# Side-chain substitutions in a minibinder against ribosome-binding factor A

The site on ribosome-binding factor A from the Parcubacteria group posed a mixed chemical problem: exposed leucines lay among serine and threonine hydroxyls, with charged residues around them. A binder had to cover the hydrocarbon without stranding the polar groups. All structures and binding changes reported here were predicted computationally, not observed.

Target sequence: MSNFRDIKIENRVKELSASFIEREASPSSLITVTRVLMSKDSKKAKIMISVLPKEKENAAYGFIKRNLGEMRKYISSSLKINPIPFLDVEIDEGEKNRQKIDELLNNS

Starting minibinder: MSFESVFREEFGRVTGARSPEELRRQLEYMGEEGHIYYLQFLQLYRLYRRGRFTPEDEELLRRLIEEIREEIRRRRRAAAAR

Co-folded model of the target and the binder:
């Protein structure tokens, strides 16, 4: 059964991380937060991103990775809920992630 | 070139879509990659609607269209090889 609180936290983290990135990132690339995945213990949140154009992926990933602490501060100041999860970032591979998820579901 | 010009000339020709709603439906048939393309499109569309669409955003929109066009070609080749 999904945790209603976790779903609300995921949506807020998605919105606020996107806002942080829009404010701080280079205008030469489009960084899109596609989803947020919470760890089982709800202590970590993985920010999934896609980058356009693809040539800018490594730069965008590095920028966000270096700024995860500042992003967490931004989210924390905007939410009155504490503690918020620790953040990480990962490139959303799309079809690769779907196939991995399908494999896990089939083996369960 | 404005968002509407790029959308009408490029997306309309490649996808057949006349509106963001039709584009969503067509991209969703492409699975997870299509969903990601749609989210990228929505982000650029929101900037356009807010009057914040820059020349850099226009170039990003053209690049998005090219990536969608290439993915459509890739899927057609895969279907033909079946």
């Amino acid at each position: 059964m999904s945790n209603f609180r976790d779903i609300k936290i995921e949506n807020r983290v998605k919105e606020l991380s996107a806002s942080f990135i829009e404010r701080e990132a280079s205008p030469s690339s489009l960084i899109t937060v596609t989803r947020v995945l919470m760890s089982k213990d709800s202590k970590k949140a993985k920010i999934m991103i896609s980058v356009l154009p693809k040539e800018k992926e490594n730069a965008a990933y590095g920028f966000i990775k270096r700024n995860l602490g500042e992003m967490r501060k931004y989210i924390s100041s905007s939410l009155k809920i504490n503690p918020i999860p620790f953040l990480d970032v990962e490139i959303d591979e799309g079809e690769k992630n779907r196939q991995k998820i399908d494999e896990l579901l089939n083996n369960s | 070139m404005s968002f509407e010009s790029v959308f009408r000339e490029e997306f309309g020709r490649v996808t057949g879509a006349r509106s963001p709603e039709e584009l969503r439906r067509q991209l969703e048939y492409m699975g997870e990659e299509g969903h990601i393309y749609y989210l990228q499109f929505l982000q650029l569309y929101r900037l356009y609607r807010r009057g914040r669409f820059t020349p850099e955003d226009e170039e990003l929109l053209r690049r998005l269209i090219e990536e969608i066009r290439e993915e459509i070609r890739r899927r057609r080749r895969a279907a033909a090889a079946r």

The starting design made contact through its third and fourth helices. Its Ile36 and Leu39 rested on target Thr34, its Gln40 and Gln43 supplied hydrogen bonds, and its Leu44, Leu60 and Leu64 together covered target Leu30 and Leu52.

Trial 1. Binding was examined for the Q43L, L44M, L60N variant, and the prediction was a large loss relative to the starting design. No reliable bound arrangement emerged. Leucine could not reproduce the hydrogen bonds from binder Gln43 to target Thr32 and the Ile31 backbone, and asparagine put a polar group where target Leu30 and Leu52 had been covered. Either could have contributed.

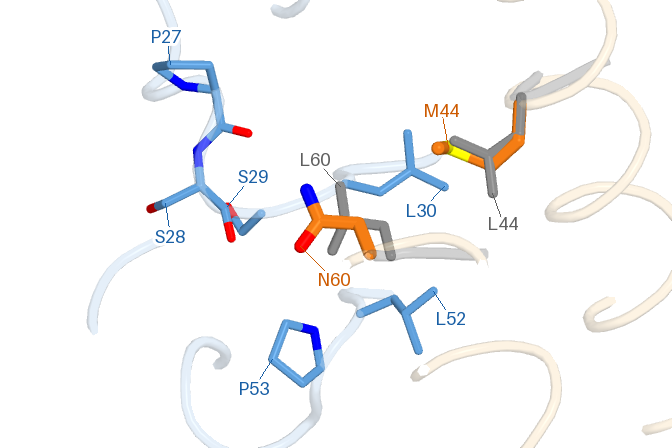
L60N and L44M laid onto the earlier pose near target Leu30 and Leu52, with old side chains gray, new ones orange and target residues blue. Throughout, dashed lines are the polar contacts of just the one model drawn; some don't hold up in repeat predictions, and the text doesn't count them.

Trial 2. When E33Q, Q40W and L60I were put into the binder, predicted affinity fell sharply, and the complex could not be placed confidently. Binder Gln40 had hydrogen-bonded to target Ser50, and a bulky indole may have fitted that space poorly, although it was not tested alone.

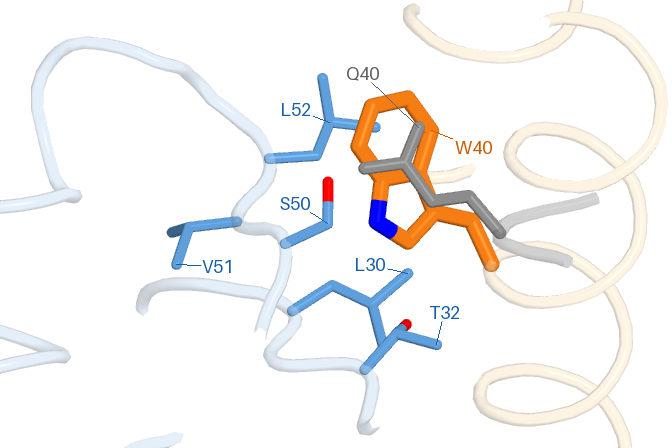
Q40W beside target Leu30, Thr32 and Ser50.

Trial 3. The E33Q substitution alone enhanced predicted affinity and was carried forward. Binder residue 33 only grazed the target around Gly94, before and after, while binder Glu67 gained a hydrogen bond to the target Lys54 backbone. Removing a negative charge near target Glu93 and Glu95 plausibly eased repulsion. The previous loss therefore probably arose from Q40W, L60I or both.

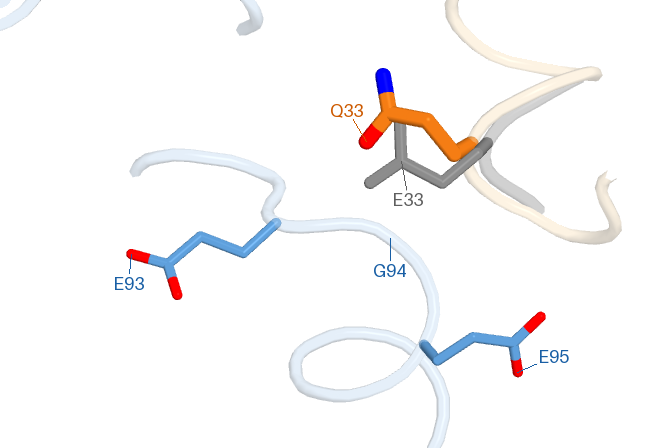
E33Q beside target Glu93, Gly94 and Glu95.

Trial 4. Given G31L, L44F and E56K, expected binding was greatly diminished. Binder Phe44 reached target Leu52 as well as Leu30, Lys56 lay against target Ser28 instead of Pro27, and Leu31 found no lasting partner. The binder shifted, and its Glu32 left target Gly94. The larger ring may have forced this movement.

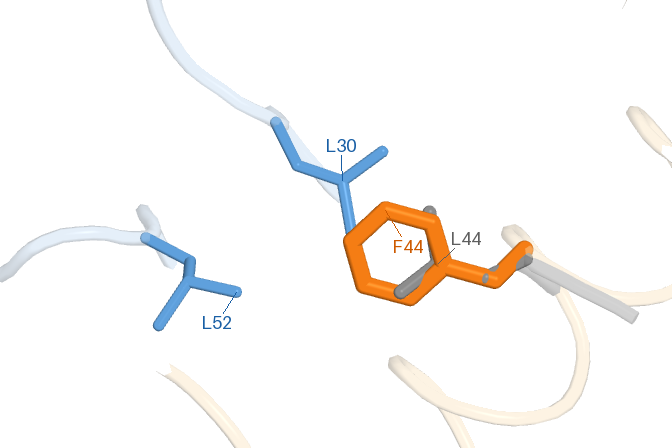
L44F near target Leu30 and Leu52, with the old binder laid onto the new pose.

Trial 5. The H35D, L39I, L60D variant showed a large predicted loss against the best design so far, with no dependable pose. Binder His35 had lacked a steady contact, and Leu39 had touched target Thr34. Aspartate at 60 was a likely liability, since burying a carboxylate against target Leu30 and Leu52 would be costly.

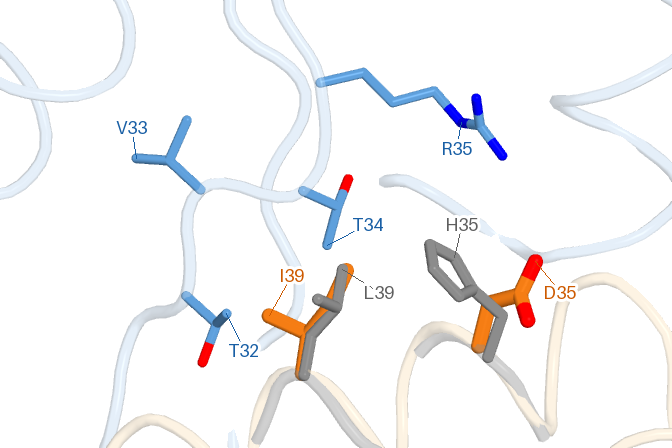
L39I and H35D laid onto the earlier pose near target Thr34 and Arg35.

Trial 6. With I36Q, L60Y and L64W in the binder, predicted affinity dropped steeply, and the binding geometry was uncertain. Glutamine replaced hydrocarbon that had rested on target Thr34 and Asp92. Two large aromatics also replaced the leucines sharing target Leu52, possibly crowding it.

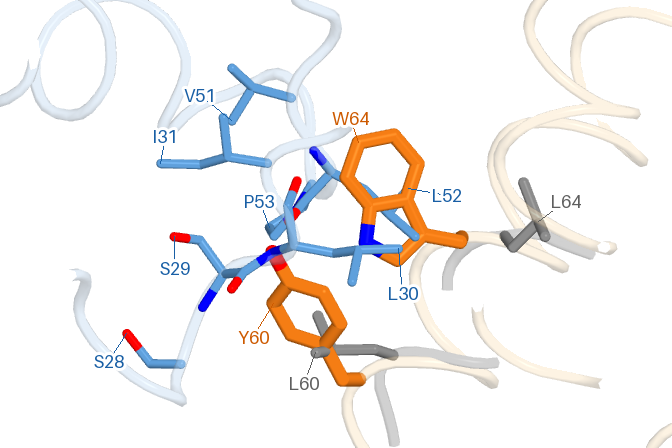
L60Y and L64W laid onto the earlier pose near target Leu30, Leu52 and Pro53.

Trial 7. The E22D, L60F and R63L substitutions enhanced predicted affinity, and all were retained. Binder Phe60 spread across target Ser28, Ser29 and Leu30, giving up Leu52. Leu63 kept the contact with target Pro53 but lost arginine's salt bridge to Glu55, and Asp22 stayed off the interface. Elsewhere, binder Gln40 gained packing on target Thr32, while the Glu56 contact with target Pro27 weakened and the Glu67 hydrogen bond disappeared. Better nonpolar coverage may have outweighed these losses, but no substitution was isolated.

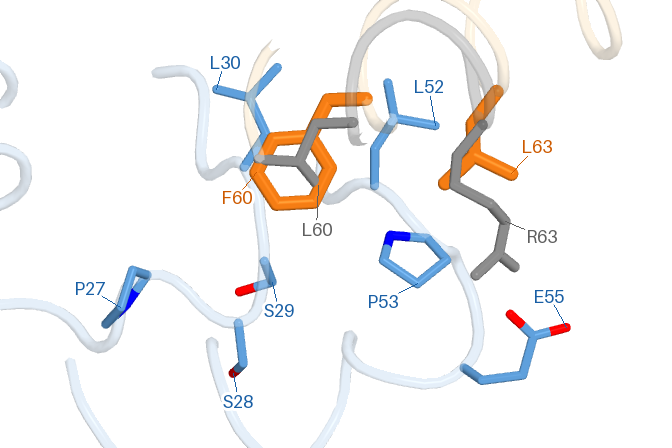
L60F and R63L near target Ser28, Ser29, Leu30, Pro53 and Glu55.

Trial 8. Given Q40G, L63E and R75Y, expected binding was much weaker, and no convincing complex formed. Glycine removed the binder's hydrogen bond to target Ser50 and its packing from that position on Thr32 and Leu52. Glutamate brought negative charge toward target Pro53 and nearby Glu55, and tyrosine removed a salt bridge to target Glu95. Each was a plausible cost.

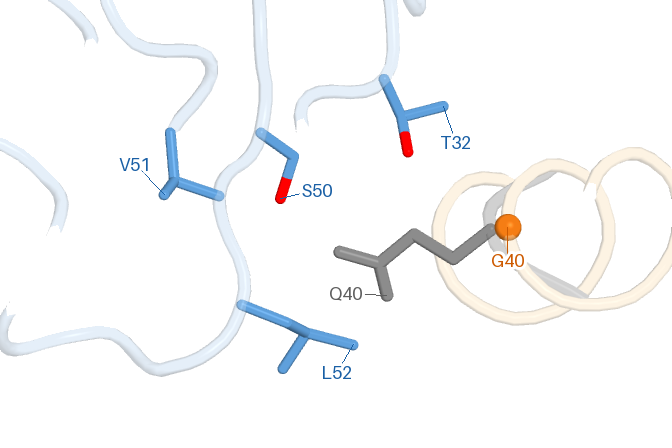
Q40G laid onto the earlier pose near target Thr32, Ser50 and Leu52.

Trial 9. For the Q43T variant, the predicted result was a loss in binding relative to the best design so far. Binder Thr43 still touched target Leu30 and hydrogen-bonded to Thr32, but lost the packing on Thr32 and the bond to the Ile31 backbone. The shorter side chain apparently reached too little of this strand.

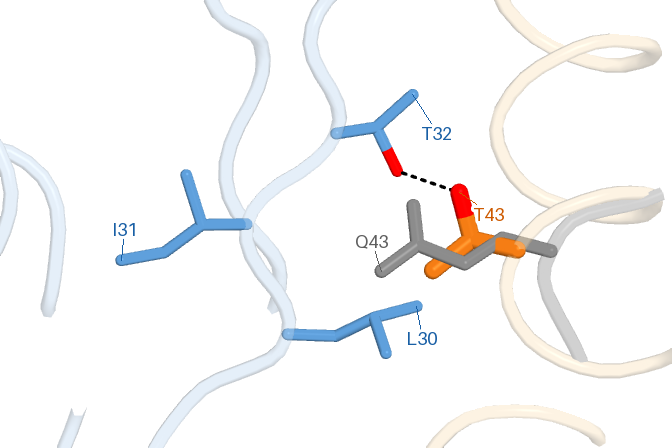
Q43T beside target Leu30, Ile31 and Thr32.

Trial 10. When E67K was introduced, predicted affinity held, and the substitution was not kept. Both side chains lay against target Leu52, suggesting that their methylene groups mattered more than their charge. Binder Phe60 gained contact with target Leu52 and Pro53, while Glu32 lost target Gly94.

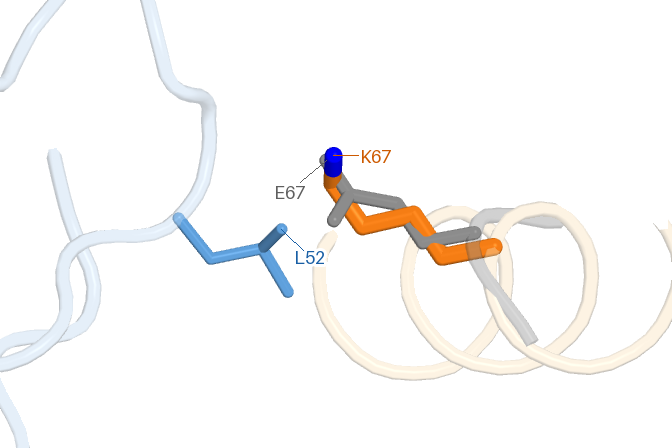
E67K beside target Leu52.

Trial 11. The Q40E and Q43K substitutions greatly reduced predicted affinity and left the pose unresolved. Both neutral amides had hydrogen-bonded to the target strands, at Ser50, Thr32 and the Ile31 backbone. Charged groups in these sheltered positions probably lost more solvation than they recovered through bonding.

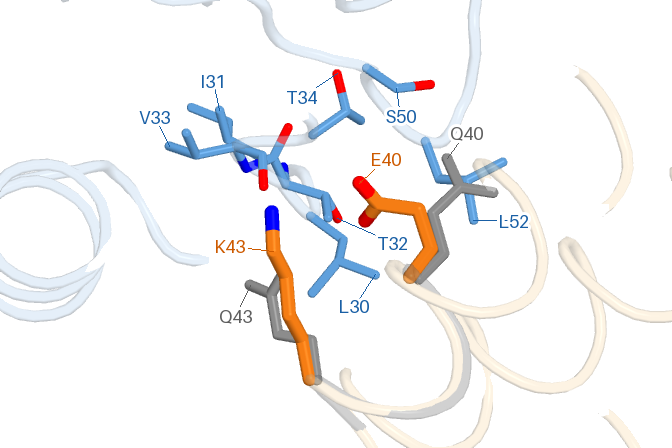
Q40E and Q43K laid onto the earlier pose near target Ile31, Thr32 and Ser50.

Trial 12. Given E32Q, R50F and L63V, expected binding was essentially unaltered, and none was adopted. Binder Gln32 stayed on target Gly94 and added a hydrogen bond to Asp92, whereas Val63 left target Pro53 and only brushed Leu52. These effects may have cancelled. Binder position 50 had no persistent contact in either form.

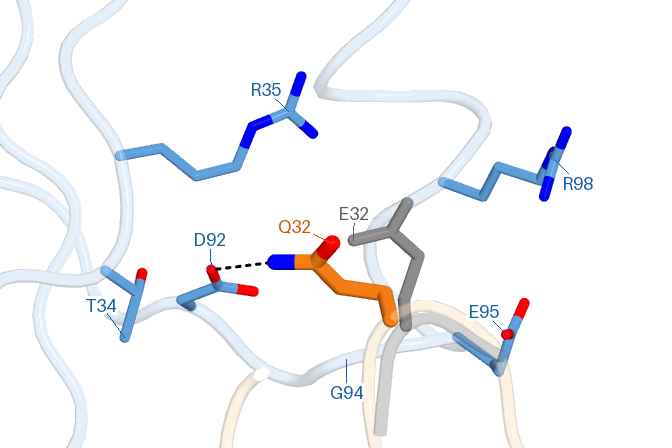
E32Q near target Asp92, Gly94 and Glu95.

Trial 13. The E32R, I36S, R52P variant gave a large predicted loss in binding, without a trustworthy pose. Serine removed much of the binder side chain that had covered target Thr34 and Asp92. Arginine at 32 may have been repelled by target Arg35, and proline could have distorted the binder loop near target Glu22. Their effects could not be separated.

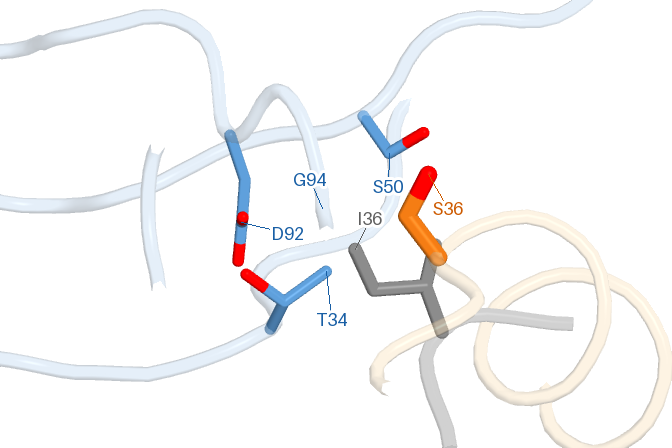
I36S laid onto the earlier pose near target Thr34 and Asp92.

Trial 14. With L63I in the binder, predicted affinity stayed about level, and leucine was retained. Isoleucine only skimmed target Leu52 and Pro53, where leucine had packed against Pro53. Close packing there thus seemed to contribute little.

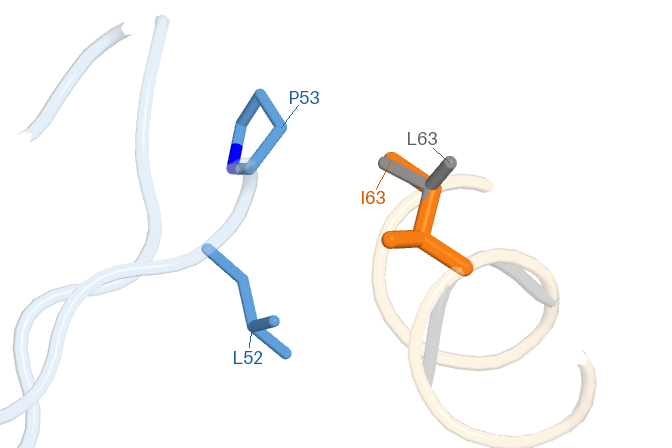
L63I beside target Leu52 and Pro53.

Trial 15. The L47H, R50N and F60A substitutions were together neutral for predicted affinity and were not kept. Binder Ala60 touched only target Leu30, and Asn50 had no steady partner. The binder repositioned, with its His47 and Gln43 both hydrogen-bonding to target Glu22, its Glu56 settling on target Pro27 and its Glu32 leaving target Gly94. The new bonds may have compensated for the missing ring.

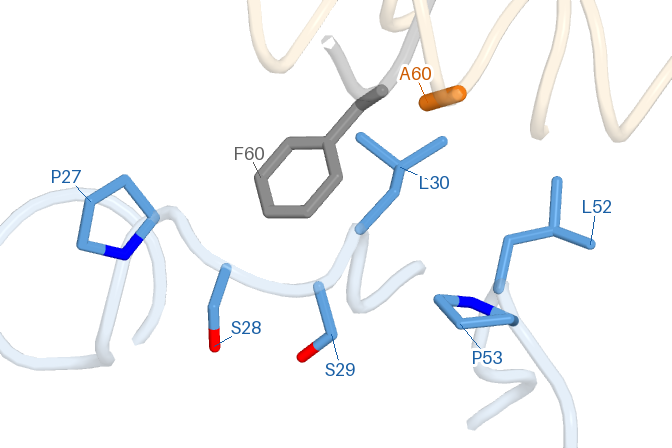
F60A near target Ser28, Ser29 and Leu30.

Trial 16. Given Q43H and E56R, expected binding was improved, and both were carried forward. Binder His43 kept the packing on target Leu30 and Thr32 and the hydrogen bond to Thr32, exchanging the Ile31 backbone bond for one to Glu22. Binder Arg56 only grazed target Pro27 and Ser28. The imidazole's bridging of two polar partners was a plausible explanation, though the charge reversal may also have helped.

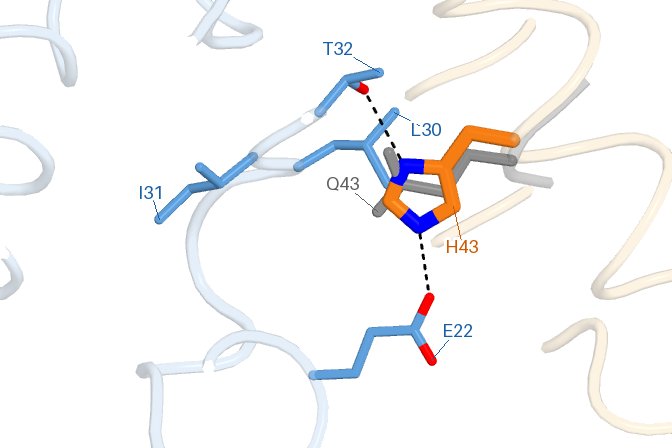
Q43H near target Glu22, Leu30 and Thr32.

Trial 17. For the H35R variant, the predicted result was parity in binding with the best design so far, so histidine remained. Binder Arg35 hydrogen-bonded to the target Thr34 backbone, where histidine had made no lasting contact. It also approached the target's own Arg35, and repulsion may have offset the bond.

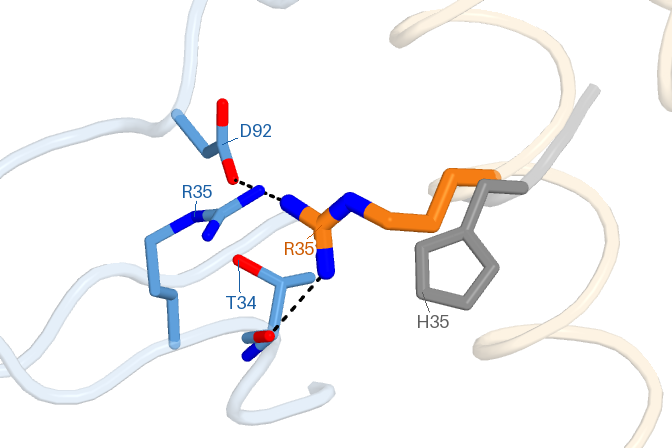
H35R near target Thr34, Arg35 and Asp92.

The best design overall came from trial 16 and carried E22D, E33Q, Q43H, E56R, L60F and R63L. Its interface was modelled confidently, and its predicted binding was far better than that of the starting design.

Final sequence: MSFESVFREEFGRVTGARSPEDLRRQLEYMGEQGHIYYLQFLHLYRLYRRGRFTPRDEEFLRLLIEEIREEIRRRRRAAAAR

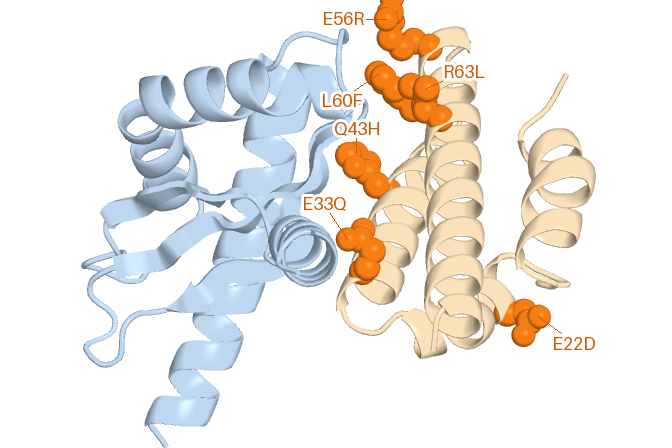
The final complex, with the target pale blue, the binder pale orange and side chains that differ from the start as orange spheres.

The predictions favored nonpolar cover around uncharged hydrogen-bonding groups. Binder Leu44, Phe60 and Leu64 covered target Leu30 and Leu52, Leu63 met target Pro53, and Ile36 and Leu39 covered target Thr34. Position 63 tolerated other aliphatic residues, and position 60 accepted alanine in a variant with new bonds elsewhere. The polar positions favored glutamine at 40 for target Ser50, and a side chain at 43 with more reach than threonine, such as histidine for target Thr32 and Glu22. Neutral glutamine at 33 suited the acidic stretch around target Gly94. The predictions argued against charge at 40 and 43, small polar residues at 36 and 60, and added bulk at 40, 44 and 64, although these warnings all rested on combined substitutions.